# Side chains at a minibinder interface with RNA pyrophosphohydrolase

The target is RNA pyrophosphohydrolase, an enzyme that removes pyrophosphate from the 5′ end of RNA. The site lies mostly on helices near its C-terminus, where nonpolar side chains sit beside arginines and a lysine.

Target sequence: MIDSDGFRPNVGIILANEAGQVLWARRINQEAWQFPQGGINDRETPEEALYRELNEEVGLEAGDVRILACTRGWLRYRLPQRLVRTHSQPLCIGQKQKWFLLRLMSDEARVRMDITSKPEFDGWRWVSYWYPLGQVVTFKREVYRRALKELAPRLLARD

Starting minibinder, 93 residues: DIREELLQFLYLFFNSENSDSRDDVDRRLRRLFAKYSPHEIFRAFDRVFDSFAKDLKRAGISESDRQKVLLEYDRAFYFFMVRYDDDDDDFLQ

Folding the sequences together gives this model.
Amino acid sequence: MIDSDGFRPNVGIILANEAGQVLWARRINQEAWQFPQGGINDRETPEEALYRELNEEVGLEAGDVRILACTRGWLRYRLPQRLVRTHSQPLCIGQKQKWFLLRLMSDEARVRMDITSKPEFDGWRWVSYWYPLGQVVTFKREVYRRALKELAPRLLARD
Amino acid sequence: DIREELLQFLYLFFNSENSDSRDDVDRRLRRLFAKYSPHEIFRAFDRVFDSFAKDLKRAGISESDRQKVLLEYDRAFYFFMVRYDDDDDDFLQ
């Protein structure tokens, strides 16, 4: 549901392996890579949306992961003007996201991007924790910076 | 040259295991902040990481050993990220 300021609620997924690398996914038929993300449906909590999106886009179930951290508030980005659907009611001008850092608890062979009939991604790879910050599309970069910085202690802090 | 100064910071960070060398790491990082914007430093980290990862692979370093080294690089970048001023608008320029 788009809020009164024009932002669609959304969750983002940072899935880490035991080596401290994170899952980086390629959008189907595009040269665009991103973290998995998806809208929060009406009456869903952010955690419910997380597990639904995790299953739909990454093929994993709640038992395959452990939540290490979640960002405390909403992180917002605005869409470039060319992507705003000016005829839509209510108008959506951007997204507001809660980000989850997950640990993969199962074999990585369980990751499947082809479970649904309309997959979002057609490939994935492990990358270092900060790599996505330099690669993501510009209008998402500030949200990625804030999310990665806030979540980093659970993976990168010594002790 | 920002690349050379960043490599010196990384060298000190990778070899830092005690509080004495931690002071040297902090001092080196403050020199970077004094000379370069956070955005410039971030771009330098990104470029150095890419080059370093490619060099490790080209040198035939095992995947396991490469992952360990690149995790330490991620920790060095975290050390930088927590010490710059979040109110600096230049970061993403």
């Amino acid at each position: 549901m788009i809020d009164s300021d024009g932002f669609r609620p959304n969750v983002g997924i940072i899935l880490a392996n035991e080596a401290g690398q994170v899952l980086w996914a390629r959008r189907i038929n595009q040269e665009a890579w991103q973290f998995p993300q998806g809208g929060i449906n009406d009456r869903e909590t952010p955690e419910e949306a997380l597990y639904r999106e995790l299953n739909e886009e990454v093929g994993l179930e709640a038992g395959d992961v452990r939540i290490l951290a979640c960002t405390r508030g909403w992180l917002r980005y605005r869409l470039p003007q060319r992507l705003v659907r000016t005829h839509s009611q209510p108008l959506c001008i951007g997204q507001k996201q809660k980000w989850f850092l997950l640990r993969l608890m199962s074999d990585e062979a369980r990751v499947r991007m082809d479970i649904t009939s309309k997959p979002e991604f057609d490939g994935w790879r492990w990358v270092s924790y900060w790599y996505p910050l330099g690669q993501v599309v510009t209008f998402k970069r500030e949200v990625y910076r804030r999310a990665l910085k806030e979540l980093a202690p659970r993976l990168l802090a010594r002790d | 040259d920002i690349r050379e100064e960043l490599l010196q910071f990384l060298y000190l960070f990778f070899n830092s295991e005690n509080s004495d060398s931690r002071d040297d790491v902090d001092r080196r990082l403050r020199r970077l902040f004094a000379k370069y914007s956070p955005h410039e430093i971030f771009r330098a980290f990104d470029r150095v990481f890419d080059s370093f990862a490619k060099d490790l692979k080209r040198a035939g370093i095992s995947e396991s050993d490469r992952q360990k080294v690149l995790l330490e690089y991620d920790r060095a970048f975290y050390f930088f990220m927590v010490r710059y001023d979040d109110d600096d608008d230049d970061f993403l320029q």

All structures and effects on binding here come from a computer model, and none is measured. Each round is compared with the parent, meaning the best design so far.

Initially, the binder's helix 4 runs across target Trp130 and Leu156 toward target Arg145 and Lys149. Helix 3 lies alongside, and a short tail follows helix 4.

## Helix 3 and the middle of helix 4

Round 1 is D55A, which ranks about level with the parent. Neither Asp55 nor alanine makes lasting contact with the target from this spot on helix 3, so the charge seems dispensable. The parent stays.

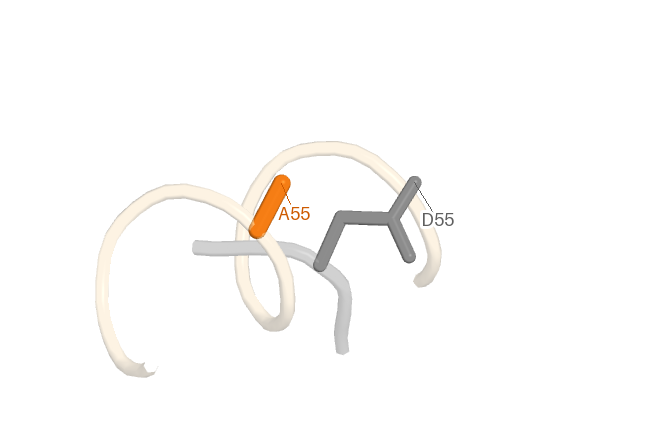
D55A, with no target residue close enough to draw; close-ups show the old side chain in gray, the new in orange and target residues in blue. Only one of the repeated predictions is pictured each time, with dashes for its possible hydrogen bonds; only those that persist from model to model count as bonds in the text.

With D46R+R75S in round 2, the design is far less likely to bind, by the model. In the parent, Asp46 on helix 3 grazes target Gly134 and Gln135, while Arg75 on helix 4 rests against target Leu156. The variant cannot be placed reliably and is dropped. Serine probably gives up the nonpolar contact of arginine's long stem, but the charge reversal at 46 could also contribute.

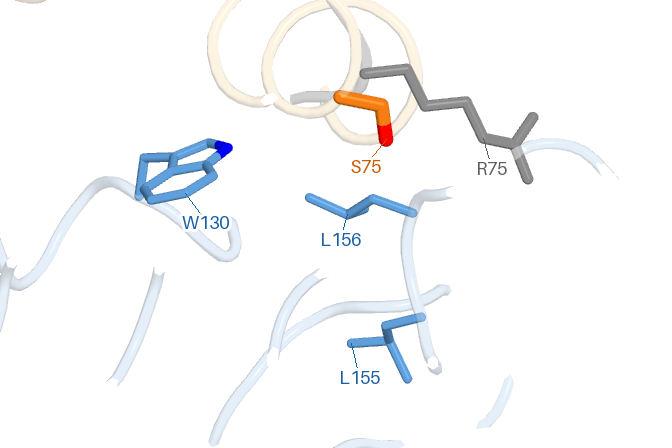
R75S laid onto the parent's pose, with target Trp130, Leu155 and Leu156.

## The end of helix 4 and the tail

Round 3, D86E+F91L, is expected to reduce affinity. Binder Asp86 forms salt bridges with target Arg145 and Lys149, whereas the longer glutamate only brushes Lys149. In the tail, Phe91 lies against target Leu133 and Arg145, and the smaller leucine loses that hold. Either loss could matter, and neither replacement is kept.

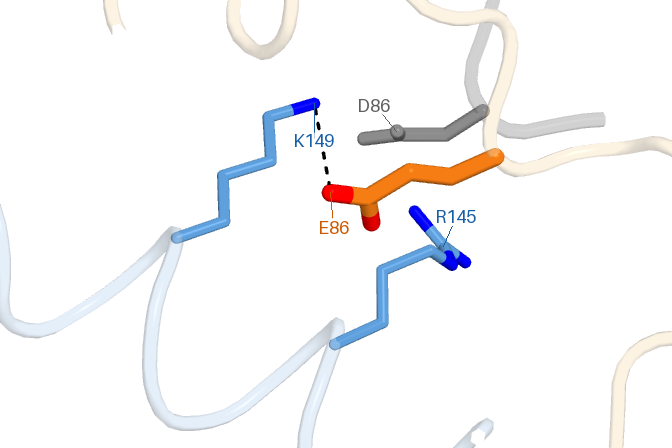
D86E beside target Arg145 and Lys149.

In round 4, V82W ranks far worse. Binder Val82 only skims target Lys149, and with tryptophan the model finds no convincing complex. The bulky indole may not fit at this edge of helix 4, so valine stays.

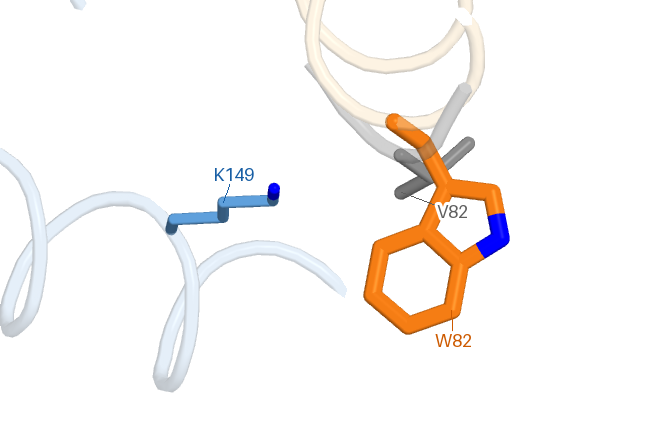
V82W near target Lys149.

L92A, in round 5, makes the design less likely to bind, by the model. Leu92 in the tail leans on target Arg141 and Glu142, and alanine does not. Binder Asp85 gains salt bridges to target Arg145 and Lys149, but binder Phe42 loses target Gly134 and binder Gln67 loses target Gln21. The leucine, which is retained, may help seat the whole binder.

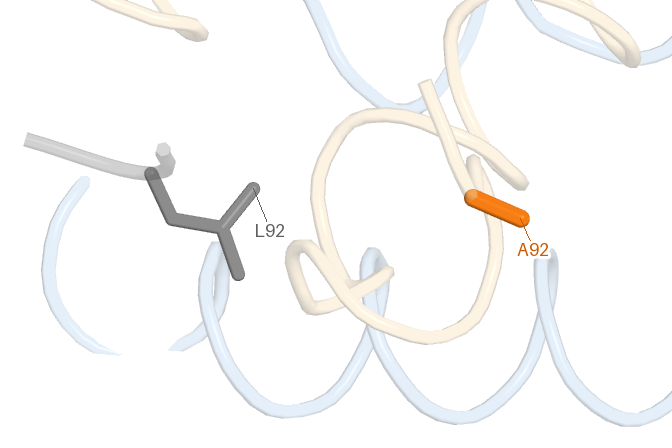
L92A, with the old binder laid onto the new pose and no target residue close enough to draw.

Round 6 brings D86T and little change in expected affinity. Threonine cannot form the aspartate's salt bridges, but the binder settles differently, and its Asp85 and Asp87 pair with target Arg145. Binder Met81, Phe91 and Leu92 each give up some packing. Neighboring acids apparently can stand in for Asp86, though the parent is unchanged.

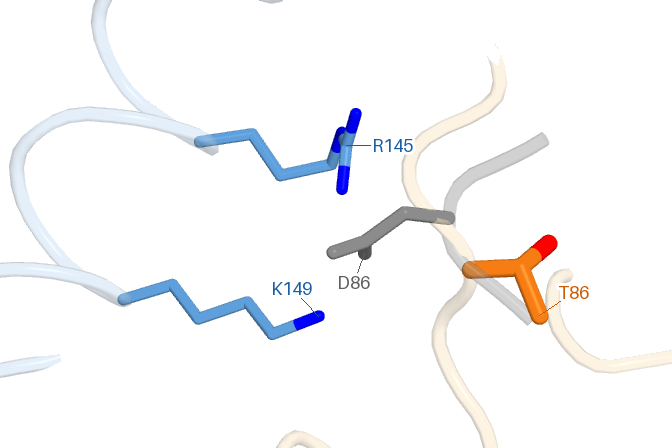
D86T with target Arg145 and Lys149.

## Along helix 4

R75H in round 7 is expected to reduce affinity sharply. Binder Arg75 lies against target Leu156, and the histidine variant has no dependable docking position. A short, rigid ring probably cannot reproduce arginine's reach. The replacement is discarded, and it shows that a change at 75 alone can upset the modelled complex.

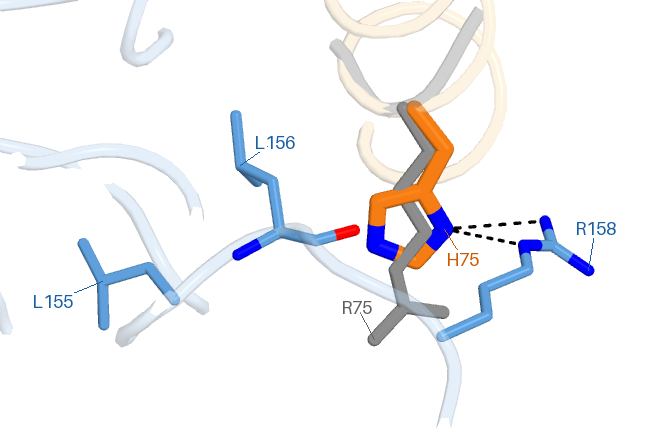
R75H near target Leu155, Leu156 and Arg158.

In round 8, Y84W ranks better and becomes the parent. Binder Tyr84 rests on target Arg145, yet the tryptophan has no consistent partner in this model. Binder Asp74 also loses its packing against target Tyr129, and binder Met81 and Asp86 lose their packing and salt bridge, respectively, with target Lys149. The contacts do not explain the gain.

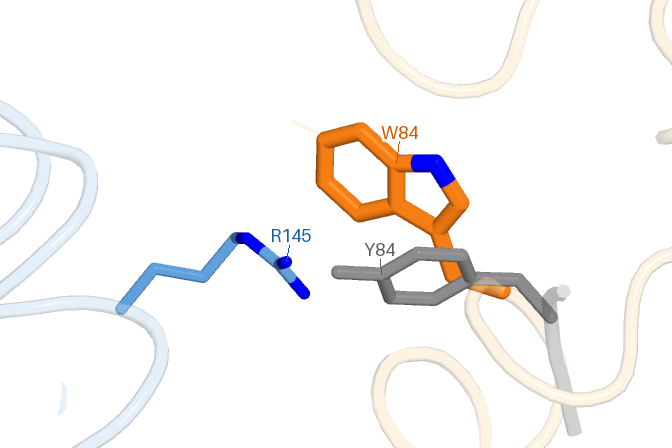
Y84W beside target Arg145.

Round 9 tries Q67D, and the design is about as likely to bind as before, by the model. Binder Gln67 touches target Ala19 and hydrogen-bonds to target Gln21, while the shorter aspartate keeps only Ala19. That hydrogen bond seems to count for little. Glutamine remains.

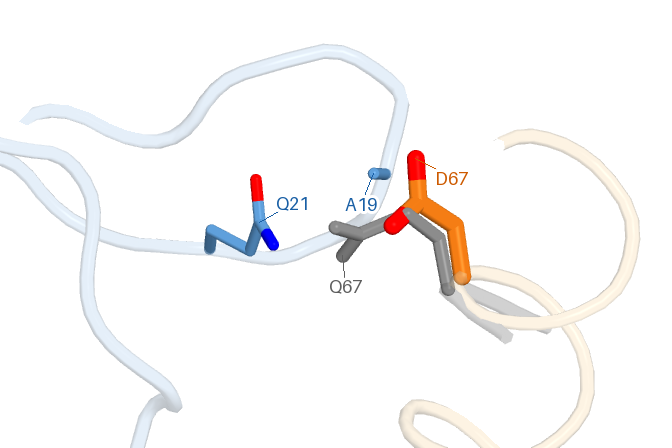
Q67D with target Ala19 and Gln21.

The pair R75Q+V82L ranks worse in round 10. In this parent, Arg75 both lies against target Leu156 and hydrogen-bonds to its backbone. Glutamine keeps only the packing, and Leu82 grazes target Lys149 much as valine does. Target Arg158 trades its salt bridge with binder Glu72 for a backbone hydrogen bond involving binder Ser16. The pair is dropped. A need for arginine's length and hydrogen-bonding tip would fit every variant at 75, although Leu82 is not ruled out here.

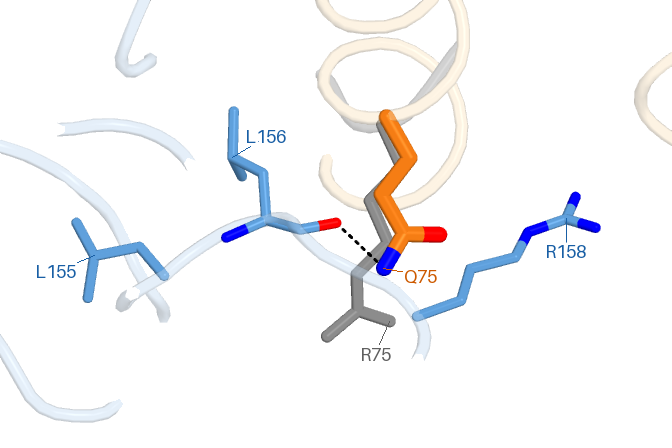
R75Q near target Leu155, Leu156 and Arg158.

Round 11 combines E72Y+F77Y, and a large drop in affinity is expected. Tyrosine at 72 loses the glutamate's salt bridge to target Arg158 and finds no stable substitute. Tyr77 still meets target Trp130, as phenylalanine does, but the binder moves and its Asp74 regains target Tyr129. The lost charge pair is a plausible cause, as is the added hydroxyl at a nonpolar contact. Neither replacement carries forward.

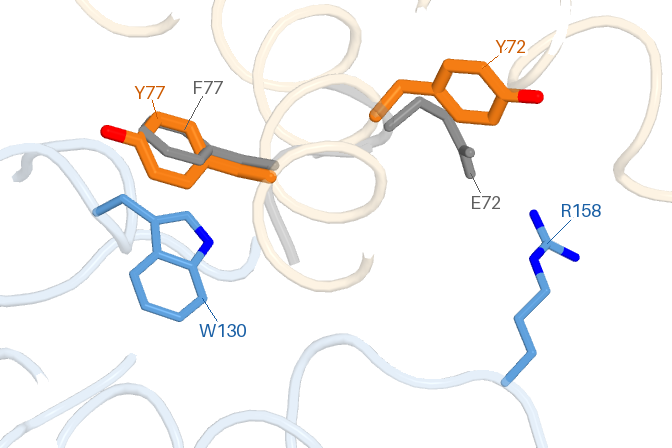
E72Y+F77Y with target Trp130 and Arg158.

## Contacts around the rim

With F49Q in round 12, the design is more likely to bind, by the model. Phe49 on helix 3 sits against target Ser128, and glutamine makes a hydrogen bond to it instead. An amide plausibly suits this polar loop residue better than a phenyl ring does. This variant is the new parent.

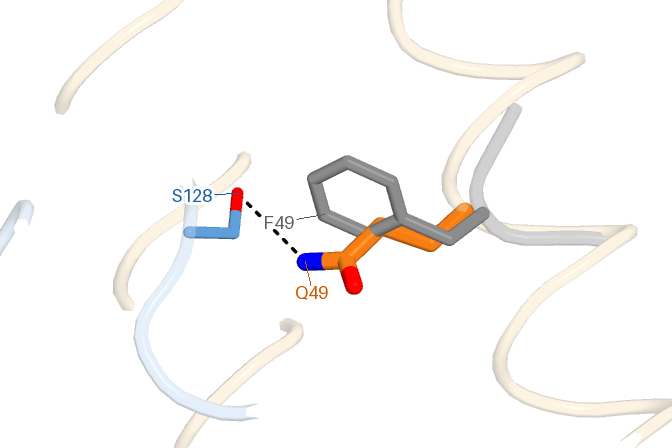
F49Q beside target Ser128.

Round 13, Q93G, leaves the ranking essentially unchanged. The binder's last residue has no persistent target contact in either form, so there is apparently little to lose. The parent keeps glutamine.

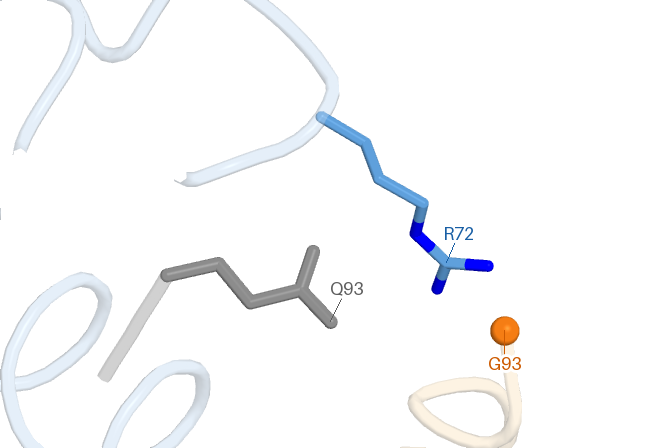
Q93G, with the old binder laid onto the new pose and target Arg72 drawn.

D85S in round 14 is not expected to alter affinity much. In this parent, Asp85 forms salt bridges with target Arg145 and Lys149. Serine loses them, while binder Phe91 picks up target Glu142. As at 86, one acid in this aspartate-rich stretch seems expendable. The replacement is not adopted.

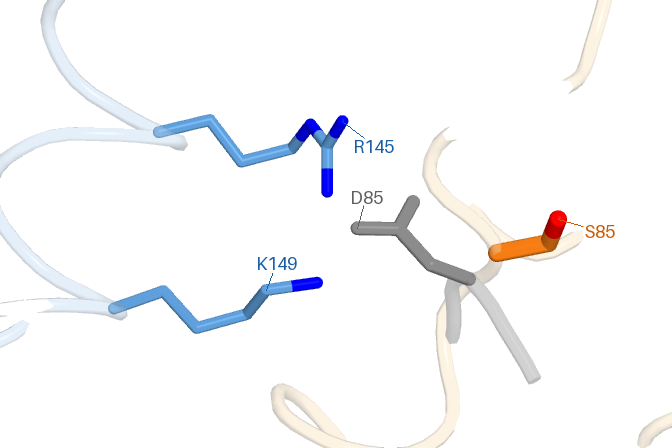
D85S with target Arg145 and Lys149.

## The Trp130 region and outlying positions

In round 15, D74S ranks worse. Binder Asp74 hydrogen-bonds to the backbone of target Tyr129, shares a backbone hydrogen bond with target Trp130, and nestles against both and Leu156. Serine preserves the Trp130 bond and the Leu156 contact but loses the rest. It is probably too short to fill this spot, and aspartate stays.

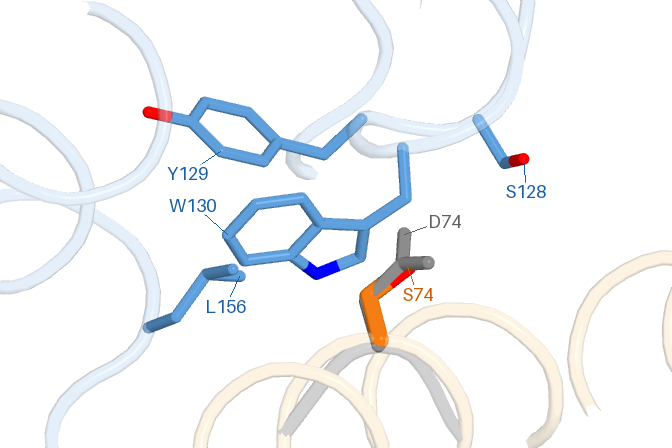
D74S among target Ser128, Tyr129, Trp130 and Leu156.

Round 16 tests D74W, which is far less likely to bind, by the model, and is also dropped. No trustworthy arrangement of the complex emerges. Tryptophan lacks the carboxylate that can accept a backbone hydrogen bond, and it probably crowds the target's loop. Together with serine, it suggests that both size and polarity matter at 74.

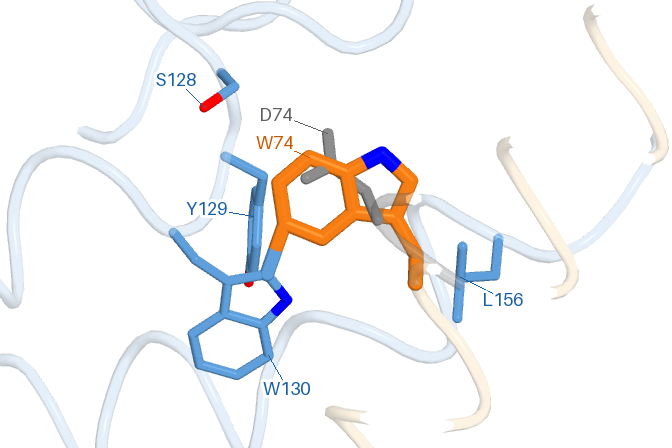
D74W among target Ser128, Tyr129, Trp130 and Leu156.

H39W+F77M, in round 17, is expected to enhance affinity and becomes the parent. His39 on helix 3 has no regular target contact, whereas tryptophan reaches target Leu133 and Arg141. Its broad ring suits both a leucine and an arginine's stem. Met77 maintains the contact with target Trp130. Binder Gln67 engages target Gln21, while binder Gln49 loses its bond to target Ser128. The new tryptophan contacts are an appealing explanation, but neither replacement is tested alone.

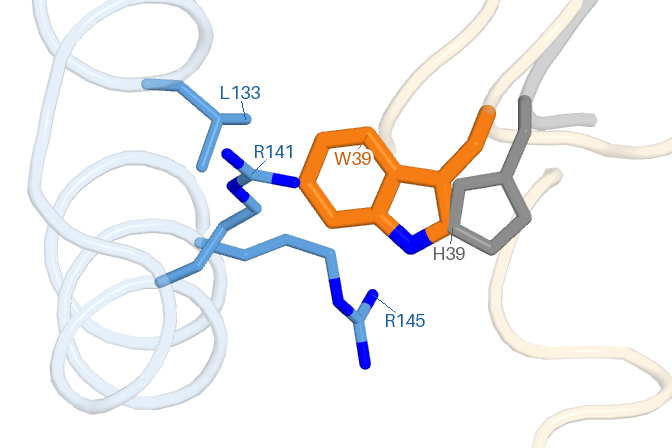
H39W with target Leu133, Arg141 and Arg145.

Round 18 pairs D20G+D88E and ranks much the same as the parent, which stays. Position 20 on helix 2 does not engage the target in either form. Asp88 in the tail only brushes target Arg145, and losing that touch with glutamate has little apparent cost.

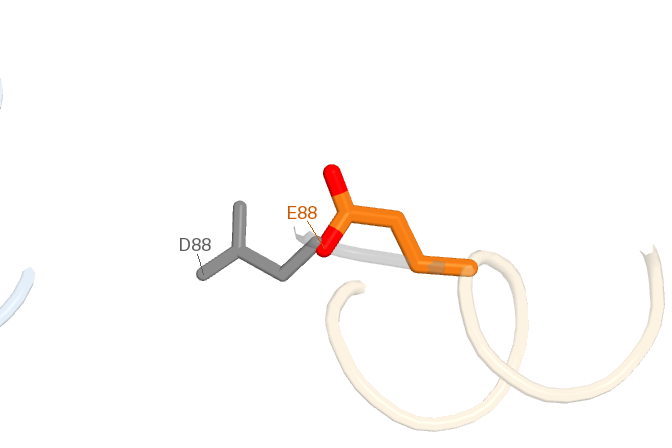
D88E, with the old binder laid onto the new pose and no target residue close enough to draw.

## What this target wants

The best design carries H39W+F49Q+F77M+Y84W. It ranks far better than the start, and its interface is predicted with confidence.

Final sequence: DIREELLQFLYLFFNSENSDSRDDVDRRLRRLFAKYSPWEIFRAFDRVQDSFAKDLKRAGISESDRQKVLLEYDRAMYFFMVRWDDDDDDFLQ

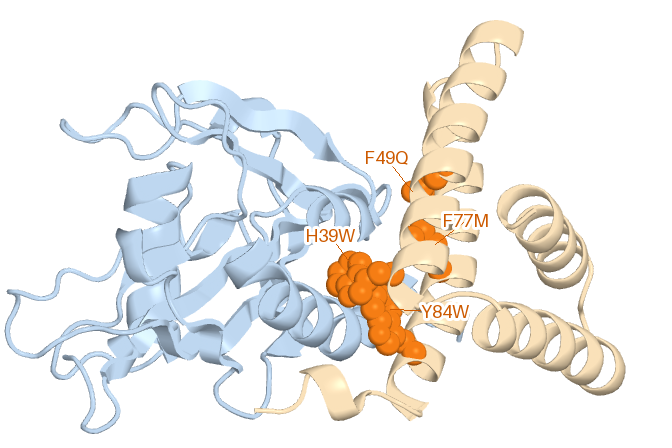
The whole final complex, with the target in pale blue, the binder in pale orange and side chains that differ from the start as orange spheres.

The predictions favor a binder whose helix 4 covers target Trp130 with large, mostly nonpolar side chains, here Met77, Tyr78 and Met81, although the last two are never varied. Beside them, they favor a compact aspartate at 74 for the Tyr129 backbone and a long arginine at 75 for Leu156. Glu72 pairs with target Arg158 and looks worth keeping, though it is not tested alone.

On helix 3, the favored design puts aromatic Trp39 and Phe42 against target Leu133, with polar Gln49 whose Ser128 bond does not persist. Toward the tail, it has Trp84, which rests on target Arg145 in the final model, and it retains Leu92. Acids face target Arg145 and Lys149, but either Asp85 or Asp86 can go at little predicted cost.

The predictions argue against tryptophan at 74 or 82, serine at 74, shorter side chains at 75, alanine at 92 and the paired tyrosines at 72 and 77. They are largely indifferent to the replacements tried at 20, 55, 67, 88 and 93.